# Designing a minibinder for an archaeal BlaI/MecI/CopY regulator

The target is an archaeal transcriptional regulator of the BlaI/MecI/CopY family, possibly a single domain of it. Its binding site spans helices, a loop and strands, with nonpolar patches set among charged side chains, most of them positive.

Target sequence: MDYRRLEGDEAVDHILQVLREAGRPLTTKEVQEETEKRRVQCPDSTVVFLNRLRRKGVIEGERSRERRGWVWWVQP

Starting binder, 91 residues: SNKNITAEGLAKVAKKVLKKRGLSQKAVDAGAKAVIREYAKYLGQDDKFLFALRKELVKALPKVDASMKDPKAAGDVATNIVEFIIYYMEN

Structure prediction before any mutation:
Amino acid sequence: MDYRRLEGDEAVDHILQVLREAGRPLTTKEVQEETEKRRVQCPDSTVVFLNRLRRKGVIEGERSRERRGWVWWVQP
Amino acid sequence: SNKNITAEGLAKVAKKVLKKRGLSQKAVDAGAKAVIREYAKYLGQDDKFLFALRKELVKALPKVDASMKDPKAAGDVATNIVEFIIYYMEN
């Protein structure tokens, strides 16, 4: 099943809501799972979109050796 | 510390991830080939390269490794490869 692809500000708001509601850093897989629960898709792929937002300063992200990938969060 | 990003360097990152996840040698080779091809195709266009690479890995890995027949498994591996490549490209 192909979920609706979010675009523009709606996609950004989705990510911000997911990360704010989590209350902790999330892995890329966890962000993808929350996105799927809402029956939507990120632009491009989740990891590429998250990285774009990180580069723009919209969200924070860093590599985690313990989580074997990246973790993402929003500033309090 | 080597700051030159090359297709070979990126392919080595993909190989490491695939080996650590226990995929077959055919999958390791397929992943390396995908990196080299997509990087050459989208030289200077990092986001397009990363997007295209993930798509190509999701398509290629199931053809060469039975554990990747599950689309979720192929997607997870492809995403993880892209994550490590992003880190490598920035560090």
């Amino acid at each position: 099943m192909d979920y609706r692809r979010l675009e523009g500000d709606e996609a950004v708001d989705h990510i911000l809501q997911v990360l704010r509601e989590a209350g902790r850093p999330l892995t890329t897989k966890e962000v993808q799972e929350e996105t799927e629960k809402r029956r939507v898709q990120c632009p491009d792929s989740t990891v590429v979109f998250l990285n774009r937002l990180r580069r723009k300063g919209v969200i924070e992200g860093e590599r985690s050796r313990e989580r074997r990938g990246w973790v993402w969060w929003v500033q309090p | 510390s080597n700051k030159n990003i090359t297709a070979e360097g990126l392919a080595k990152v993909a190989k490491k991830v695939l080996k650590k996840r226990g995929l077959s040698q055919k999958a390791v080779d397929a992943g390396a080939k995908a990196v080299i091809r997509e990087y050459a195709k989208y030289l200077g266009q990092d986001d397009k390269f990363l997007f295209a690479l993930r798509k190509e890995l999701v398509k290629a890995l199931p053809k060469v490794d039975a554990s990747m027949k599950d689309p979720k498994a192929a997607g997870d591996v492809a995403t993880n490869i892209v994550e490590f490549i992003i880190y490598y490209m920035e560090n």

Binder helix 4 supplies most of the starting interface, running from target T28 and K29, past V47 and W70, to R54 and R55. Binder helix 3 meets target D44, R52 and R55. Each mutant is made from the best design so far, the incumbent, and compared with it. All structures and outcomes here are computed predictions, untested by experiment.

## Helices 3 and 1

F51V, when placed in the starting design, shifts predicted binding favorably. On helix 3, the phenylalanine lies against target D44. Valine keeps that contact and adds target V48, which binder D47 now touches too. A compact, branched side chain probably lets the helix settle against the target more easily than an aromatic ring does. This mutant becomes the incumbent.

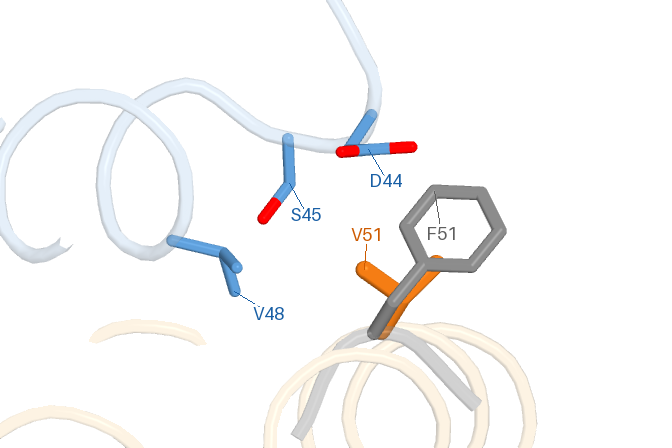
Binder F51V beside target D44, S45 and V48, with the old side chain gray, the new one orange and target residues blue. Here and below, any dashes link polar atoms that lie close in one sampled model; some don't hold up in repeat predictions, and the text doesn't count them.

Here K20D is examined, and modelled binding is enhanced by it. The lysine, on helix 1, has no stable contact with the target, while the aspartate just grazes target R68. So faint a contact explains little, but trading a positive charge for a negative one may suit this arginine-rich surface. The edit is carried forward.

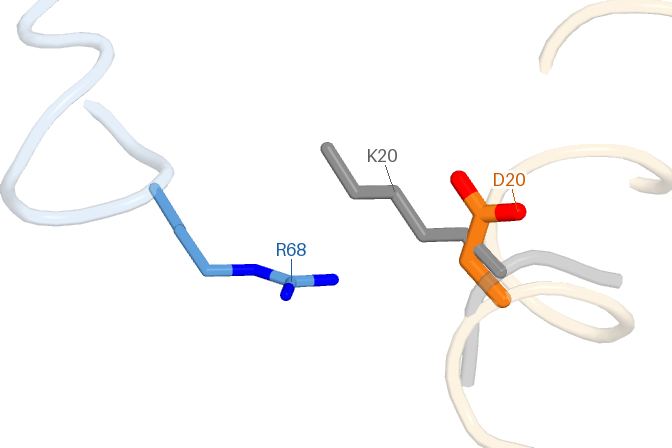
Binder K20D, shown with target R68.

## Along helix 4 and its neighbors

If T79D is applied to the binder, binding is predicted to fall steeply. The threonine on helix 4 rests against target T28 and V47, and aspartate retains only V47. Binder E83 gains a contact with target V47, while binder D47 loses target V48. The likely cost is placing a charge, which prefers water, where threonine offers a methyl group for packing. T79 stays.

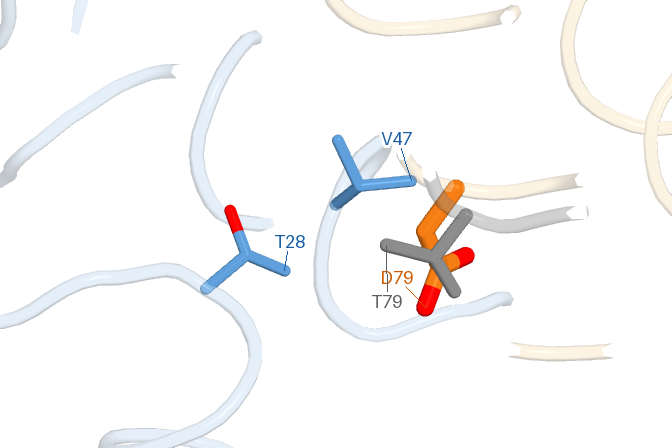
Binder T79D beside target T28 and V47.

Carrying V51I+D76V+E90D, the binder is expected to bind less readily. Isoleucine touches target D44 and V48 as valine does. V76 gives up both the packing and the salt bridge with target K29, whereas D90 keeps the bridge to target R54 and adds one to R55. Binder F84 also loses contact with target R63. The missing lysine pairing is a plausible cause, though the edits are not separated. The incumbent stands.

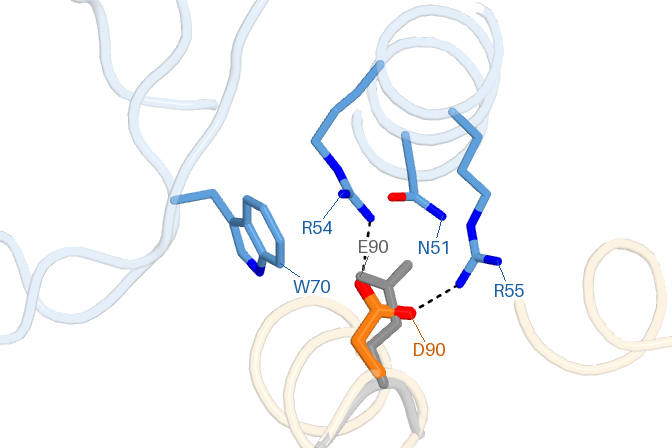
Binder E90D among target N51, R54, R55 and W70.

The D76L+N80G+E83L mutant is one to drop, with far weaker predicted binding. It removes the side chains that form a salt bridge to target K29 and hydrogen bonds to target T28 and the backbones of R68 and W70. Glycine may also loosen helix 4. The mutant cannot be placed reliably on the target, so its new contacts are unknown.

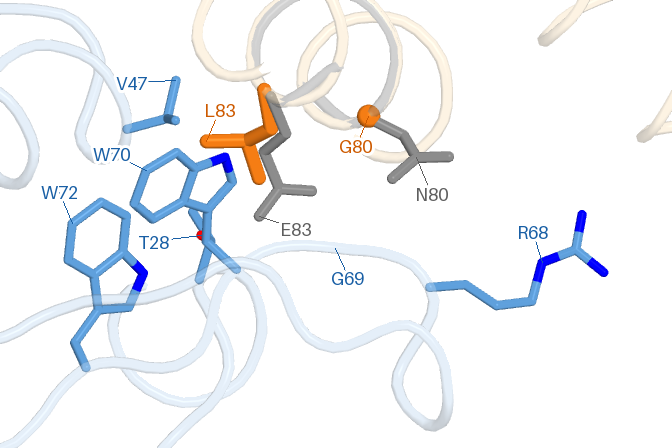
Binder E83L and N80G, laid onto the earlier design's pose, with target T28, V47, R68, G69, W70 and W72.

N80H, introduced into the incumbent, shifts computed binding sharply for the worse. Asparagine hydrogen-bonds to the backbone of target R68. Histidine only brushes that residue, and binder F84 loses its own contact with it. The bulkier, rigid ring probably cannot present a donor where the amide does. N80 is retained.

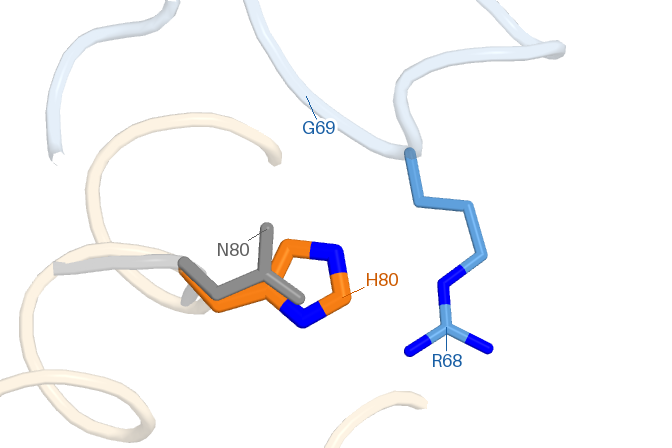
Binder N80H beside target R68 and G69.

Next F84Y+I86Y+Y87Q is examined, and predicted binding is greatly diminished. In the incumbent, F84 lies against target R63 and R68, I86 against target N51 and W70, and Y87 against target R63 and W70. The mutant yields no trustworthy arrangement of the complex. Adding a ring at 86 while removing one at 87 may spoil the fit around the tryptophan, but no single edit can be blamed. None is kept.

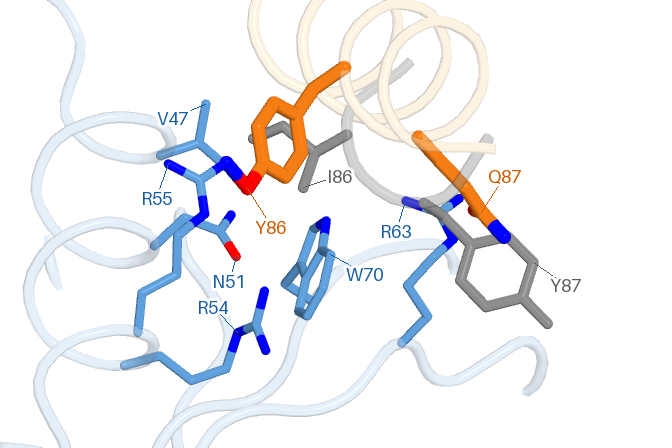
Binder I86Y and Y87Q with target V47, N51, R54, R55, R63 and W70.

If I36K+V51I+F84E is applied, binding is expected to go up. Position 36, on helix 2, makes no lasting target contact before or after, and I51 touches the same target D44 and V48 as valine. On helix 4, position 84 exchanges packing against target R63 and R68 for a salt bridge to R63. That charge pair is an attractive explanation, although the gain belongs to the three edits together. All three enter the incumbent.

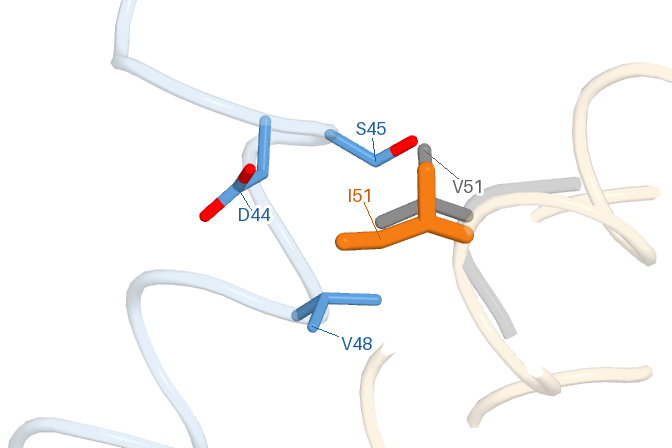
Binder V51I beside target D44, S45 and V48.

## Around target T28 and W70, and across to helix 3

With E83Y, the binder is predicted to bind far less readily. The glutamate on helix 4 hydrogen-bonds to target T28 and the backbone of W70, and it nestles against target G69 and W70. Its own backbone also hydrogen-bonds to that tryptophan. Tyrosine leaves the binder's placement uncertain, suggesting that a large ring cannot reproduce this network. The edit is discarded.

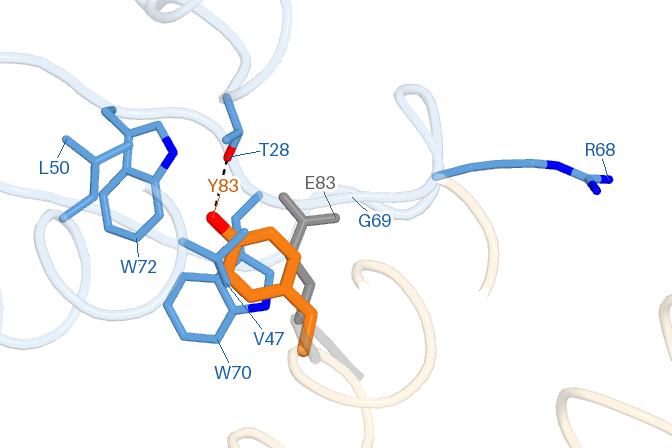
Binder E83Y amid target T28, V47, L50, R68, G69, W70 and W72.

The E83T mutant is set aside, as its modelled binding is much poorer. Threonine still touches target G69 and W70, and its backbone keeps the hydrogen bond to W70. The bonds to target T28 and the backbone of W70 disappear. A polar side chain is apparently not enough when it lacks glutamate's reach and charge.

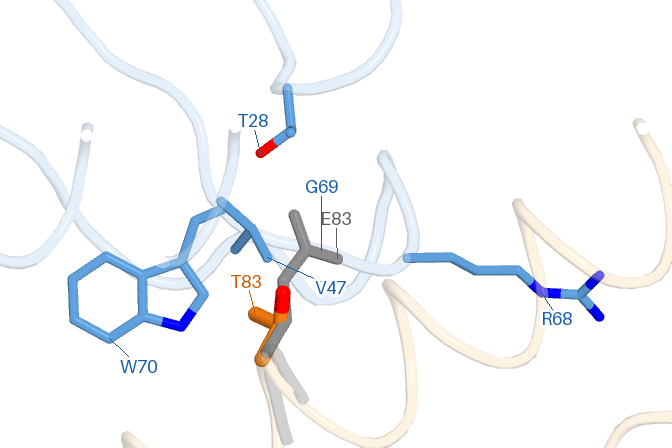
Binder E83T with target T28, V47, R68, G69 and W70.

D47Y, when placed in the incumbent, leaves predicted binding about where it was. On helix 3, the aspartate touches target V48 and forms a salt bridge with target R52. Tyrosine spreads over target D44, V48 and R52, hydrogen-bonding to D44 and R52. The broader contact seems only to repay the lost charge pair, and D47 stays.

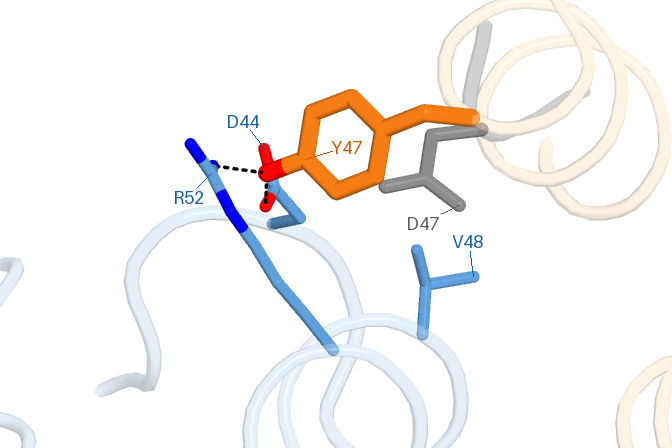
Binder D47Y beside target D44, V48 and R52.

Here E83L is examined alone, and computed binding is severely reduced. Leucine finds nonpolar partners in target V47, W70 and W72, but it makes none of glutamate's hydrogen bonds and loses target G69. Even beside two tryptophans, hydrophobic packing appears a poor substitute for the polar network. The incumbent is unchanged.

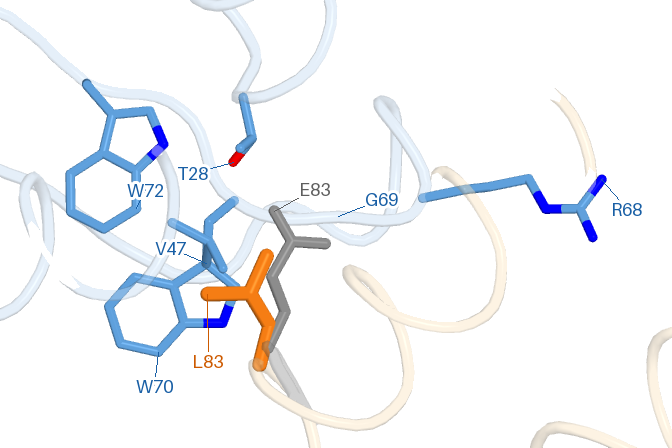
Binder E83L among target T28, V47, R68, G69, W70 and W72.

If R54V is applied to binder helix 3, binding is predicted to stay roughly flat. The arginine skims target S45 and V47. Valine sits more firmly against target S45, while binder D47 loses its contact with target V48. These small changes may cancel, or the position may contribute little. The edit is not carried forward.

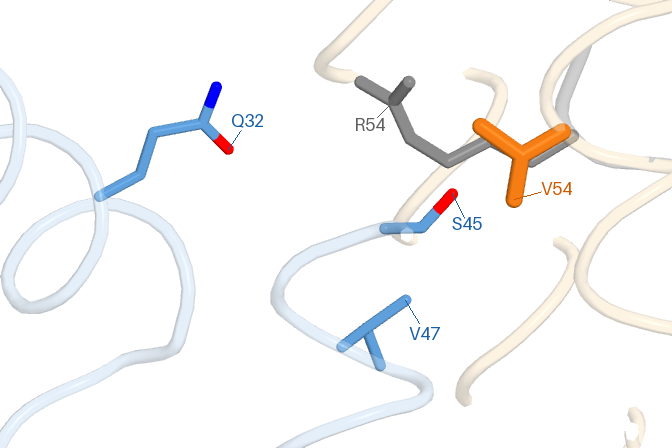
Binder R54V with target Q32, S45 and V47.

## The middle and far end of helix 4

Bearing D76I+E83D+E90D, the binder is expected to engage the target much less readily. Isoleucine cannot form the salt bridge to target K29. The aspartates keep their charge but shorten the side chains that reach target T28 and W70 from position 83, and target R54 from position 90. Lost reach may matter, but with three edits and no dependable model of the complex, the cause remains open. The mutant is rejected.

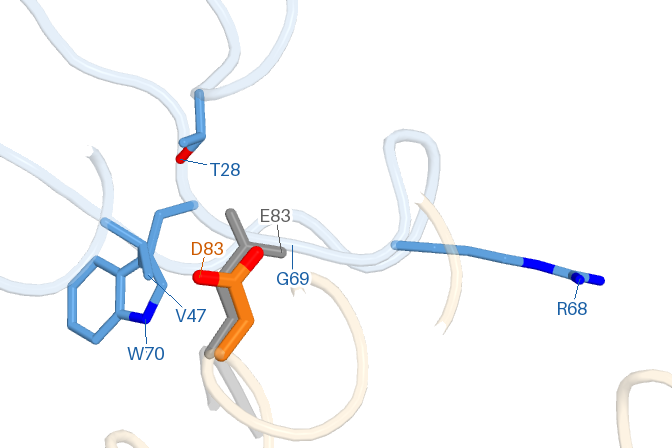
Binder E83D with target T28, V47, R68, G69 and W70.

The I51L+N80V+I86Q mutant is not a keeper, since its predicted binding is weaker. L51 adds target S45 to the contacts with D44 and V48. N80, which in this incumbent only grazes target R68 and G69, becomes a valine grazing R68 alone. Q86 keeps target N51 but loses W70.

Elsewhere, binder R21 gains a hydrogen bond to the backbone of target R68, and binder E90 gains one to target N51 along with packing against R55. Binder E83, however, loses its contact with target G69 and the bond from its own backbone to target W70. Disruption around the tryptophan may outweigh the gains, though no edit is isolated.

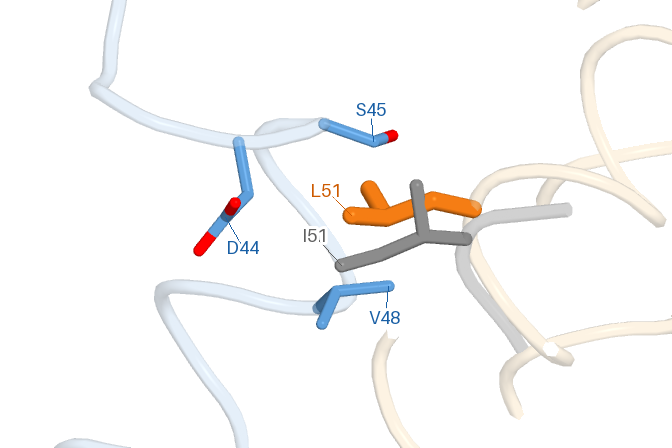
Binder I51L beside target D44, S45 and V48.

I86W, set into the incumbent, shifts modelled binding unfavorably. Tryptophan keeps isoleucine's contacts with target N51 and W70 and adds V47 and W72, while binder K72 gains a salt bridge to target E36. Yet the backbone of binder E83 again loses its hydrogen bond to target W70. The large ring may gain its extra surface by nudging that network out of alignment. I86 stays.

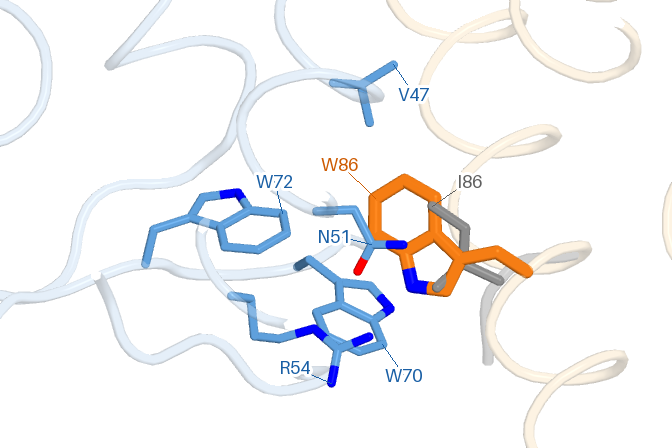
Binder I86W among target V47, N51, R54, W70 and W72.

Now N80Q is examined, and predicted binding is essentially unaffected. Asparagine lightly touches target R68 and G69, and glutamine lightly touches R68. A flexible amide seems easier to accommodate here than a histidine ring, although histidine was tried in an earlier incumbent, where N80 had a hydrogen bond to lose. The incumbent keeps N80.

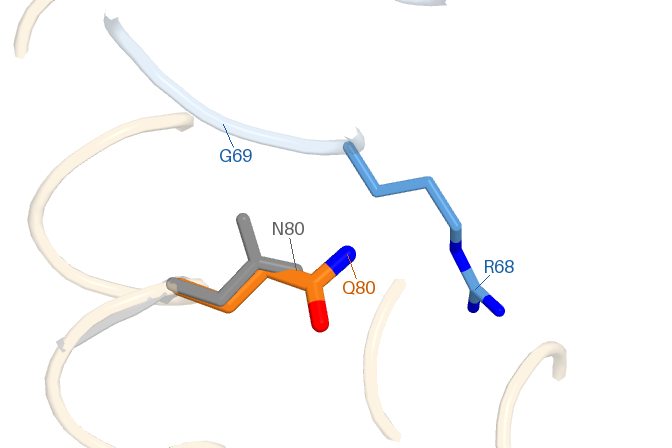
Binder N80Q beside target R68 and G69.

If E83V is applied, binding is predicted to drop a long way. Valine retains only packing against target W70, losing target G69 and every hydrogen bond of the glutamate. As with the other replacements at this position, the likely problem is the absence of a carboxylate able to reach both target T28 and the backbone of W70. E83 remains.

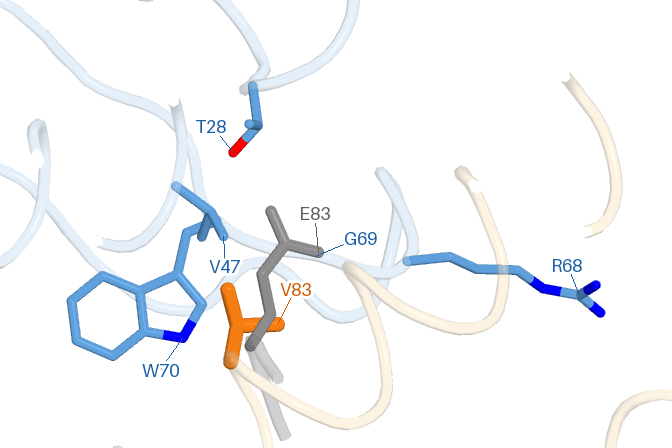
Binder E83V with target T28, V47, R68, G69 and W70.

## The interface as a whole

The best design overall carries K20D+I36K+F51I+F84E relative to the start, with position 51 passing through valine. Its predicted binding is far better than that of the starting binder, and its interface is modelled with confidence.

Final sequence: SNKNITAEGLAKVAKKVLKDRGLSQKAVDAGAKAVKREYAKYLGQDDKFLIALRKELVKALPKVDASMKDPKAAGDVATNIVEEIIYYMEN

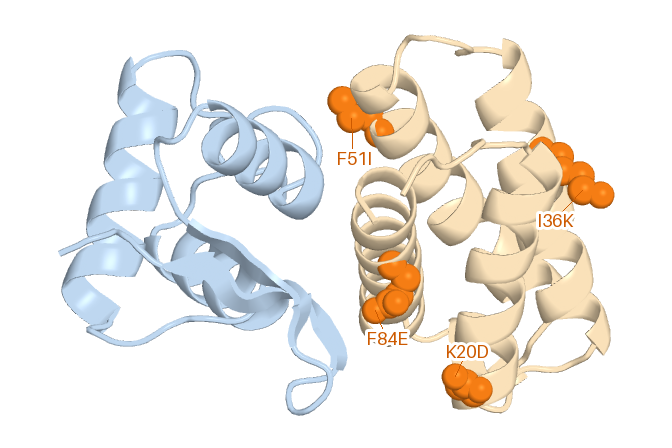
The whole final complex, with the target pale blue, the binder pale orange and side chains that differ from the start as orange spheres.

Most clearly, the predictions favor glutamate at binder position 83, hydrogen-bonded to target T28 and W70. Around it they favor modest side chains for packing: T79 and V82 against target V47, and I86 against target N51 and W70. The aromatic Y87 covers target R63 and W70, though it is never varied alone, and V82 is never varied at all. Position 80 accepts either amide side chain.

Toward the edges, the favored design sets acids against the target's bases. Binder D47, D76, E84 and E90 pair with target R52, K29, R63 and R54, respectively, and binder D20 lies near target R68. The support for binder positions 76, 84 and 90 comes only from combined edits. On helix 3, the predictions prefer a branched aliphatic residue to phenylalanine at 51, while tolerating tyrosine at 47 and valine at 54.

The predictions argue against replacing binder E83, and against aspartate at 79, histidine at 80 or tryptophan at 86. In these models, extra contacts do not compensate for disturbing the hydrogen bonds around target W70.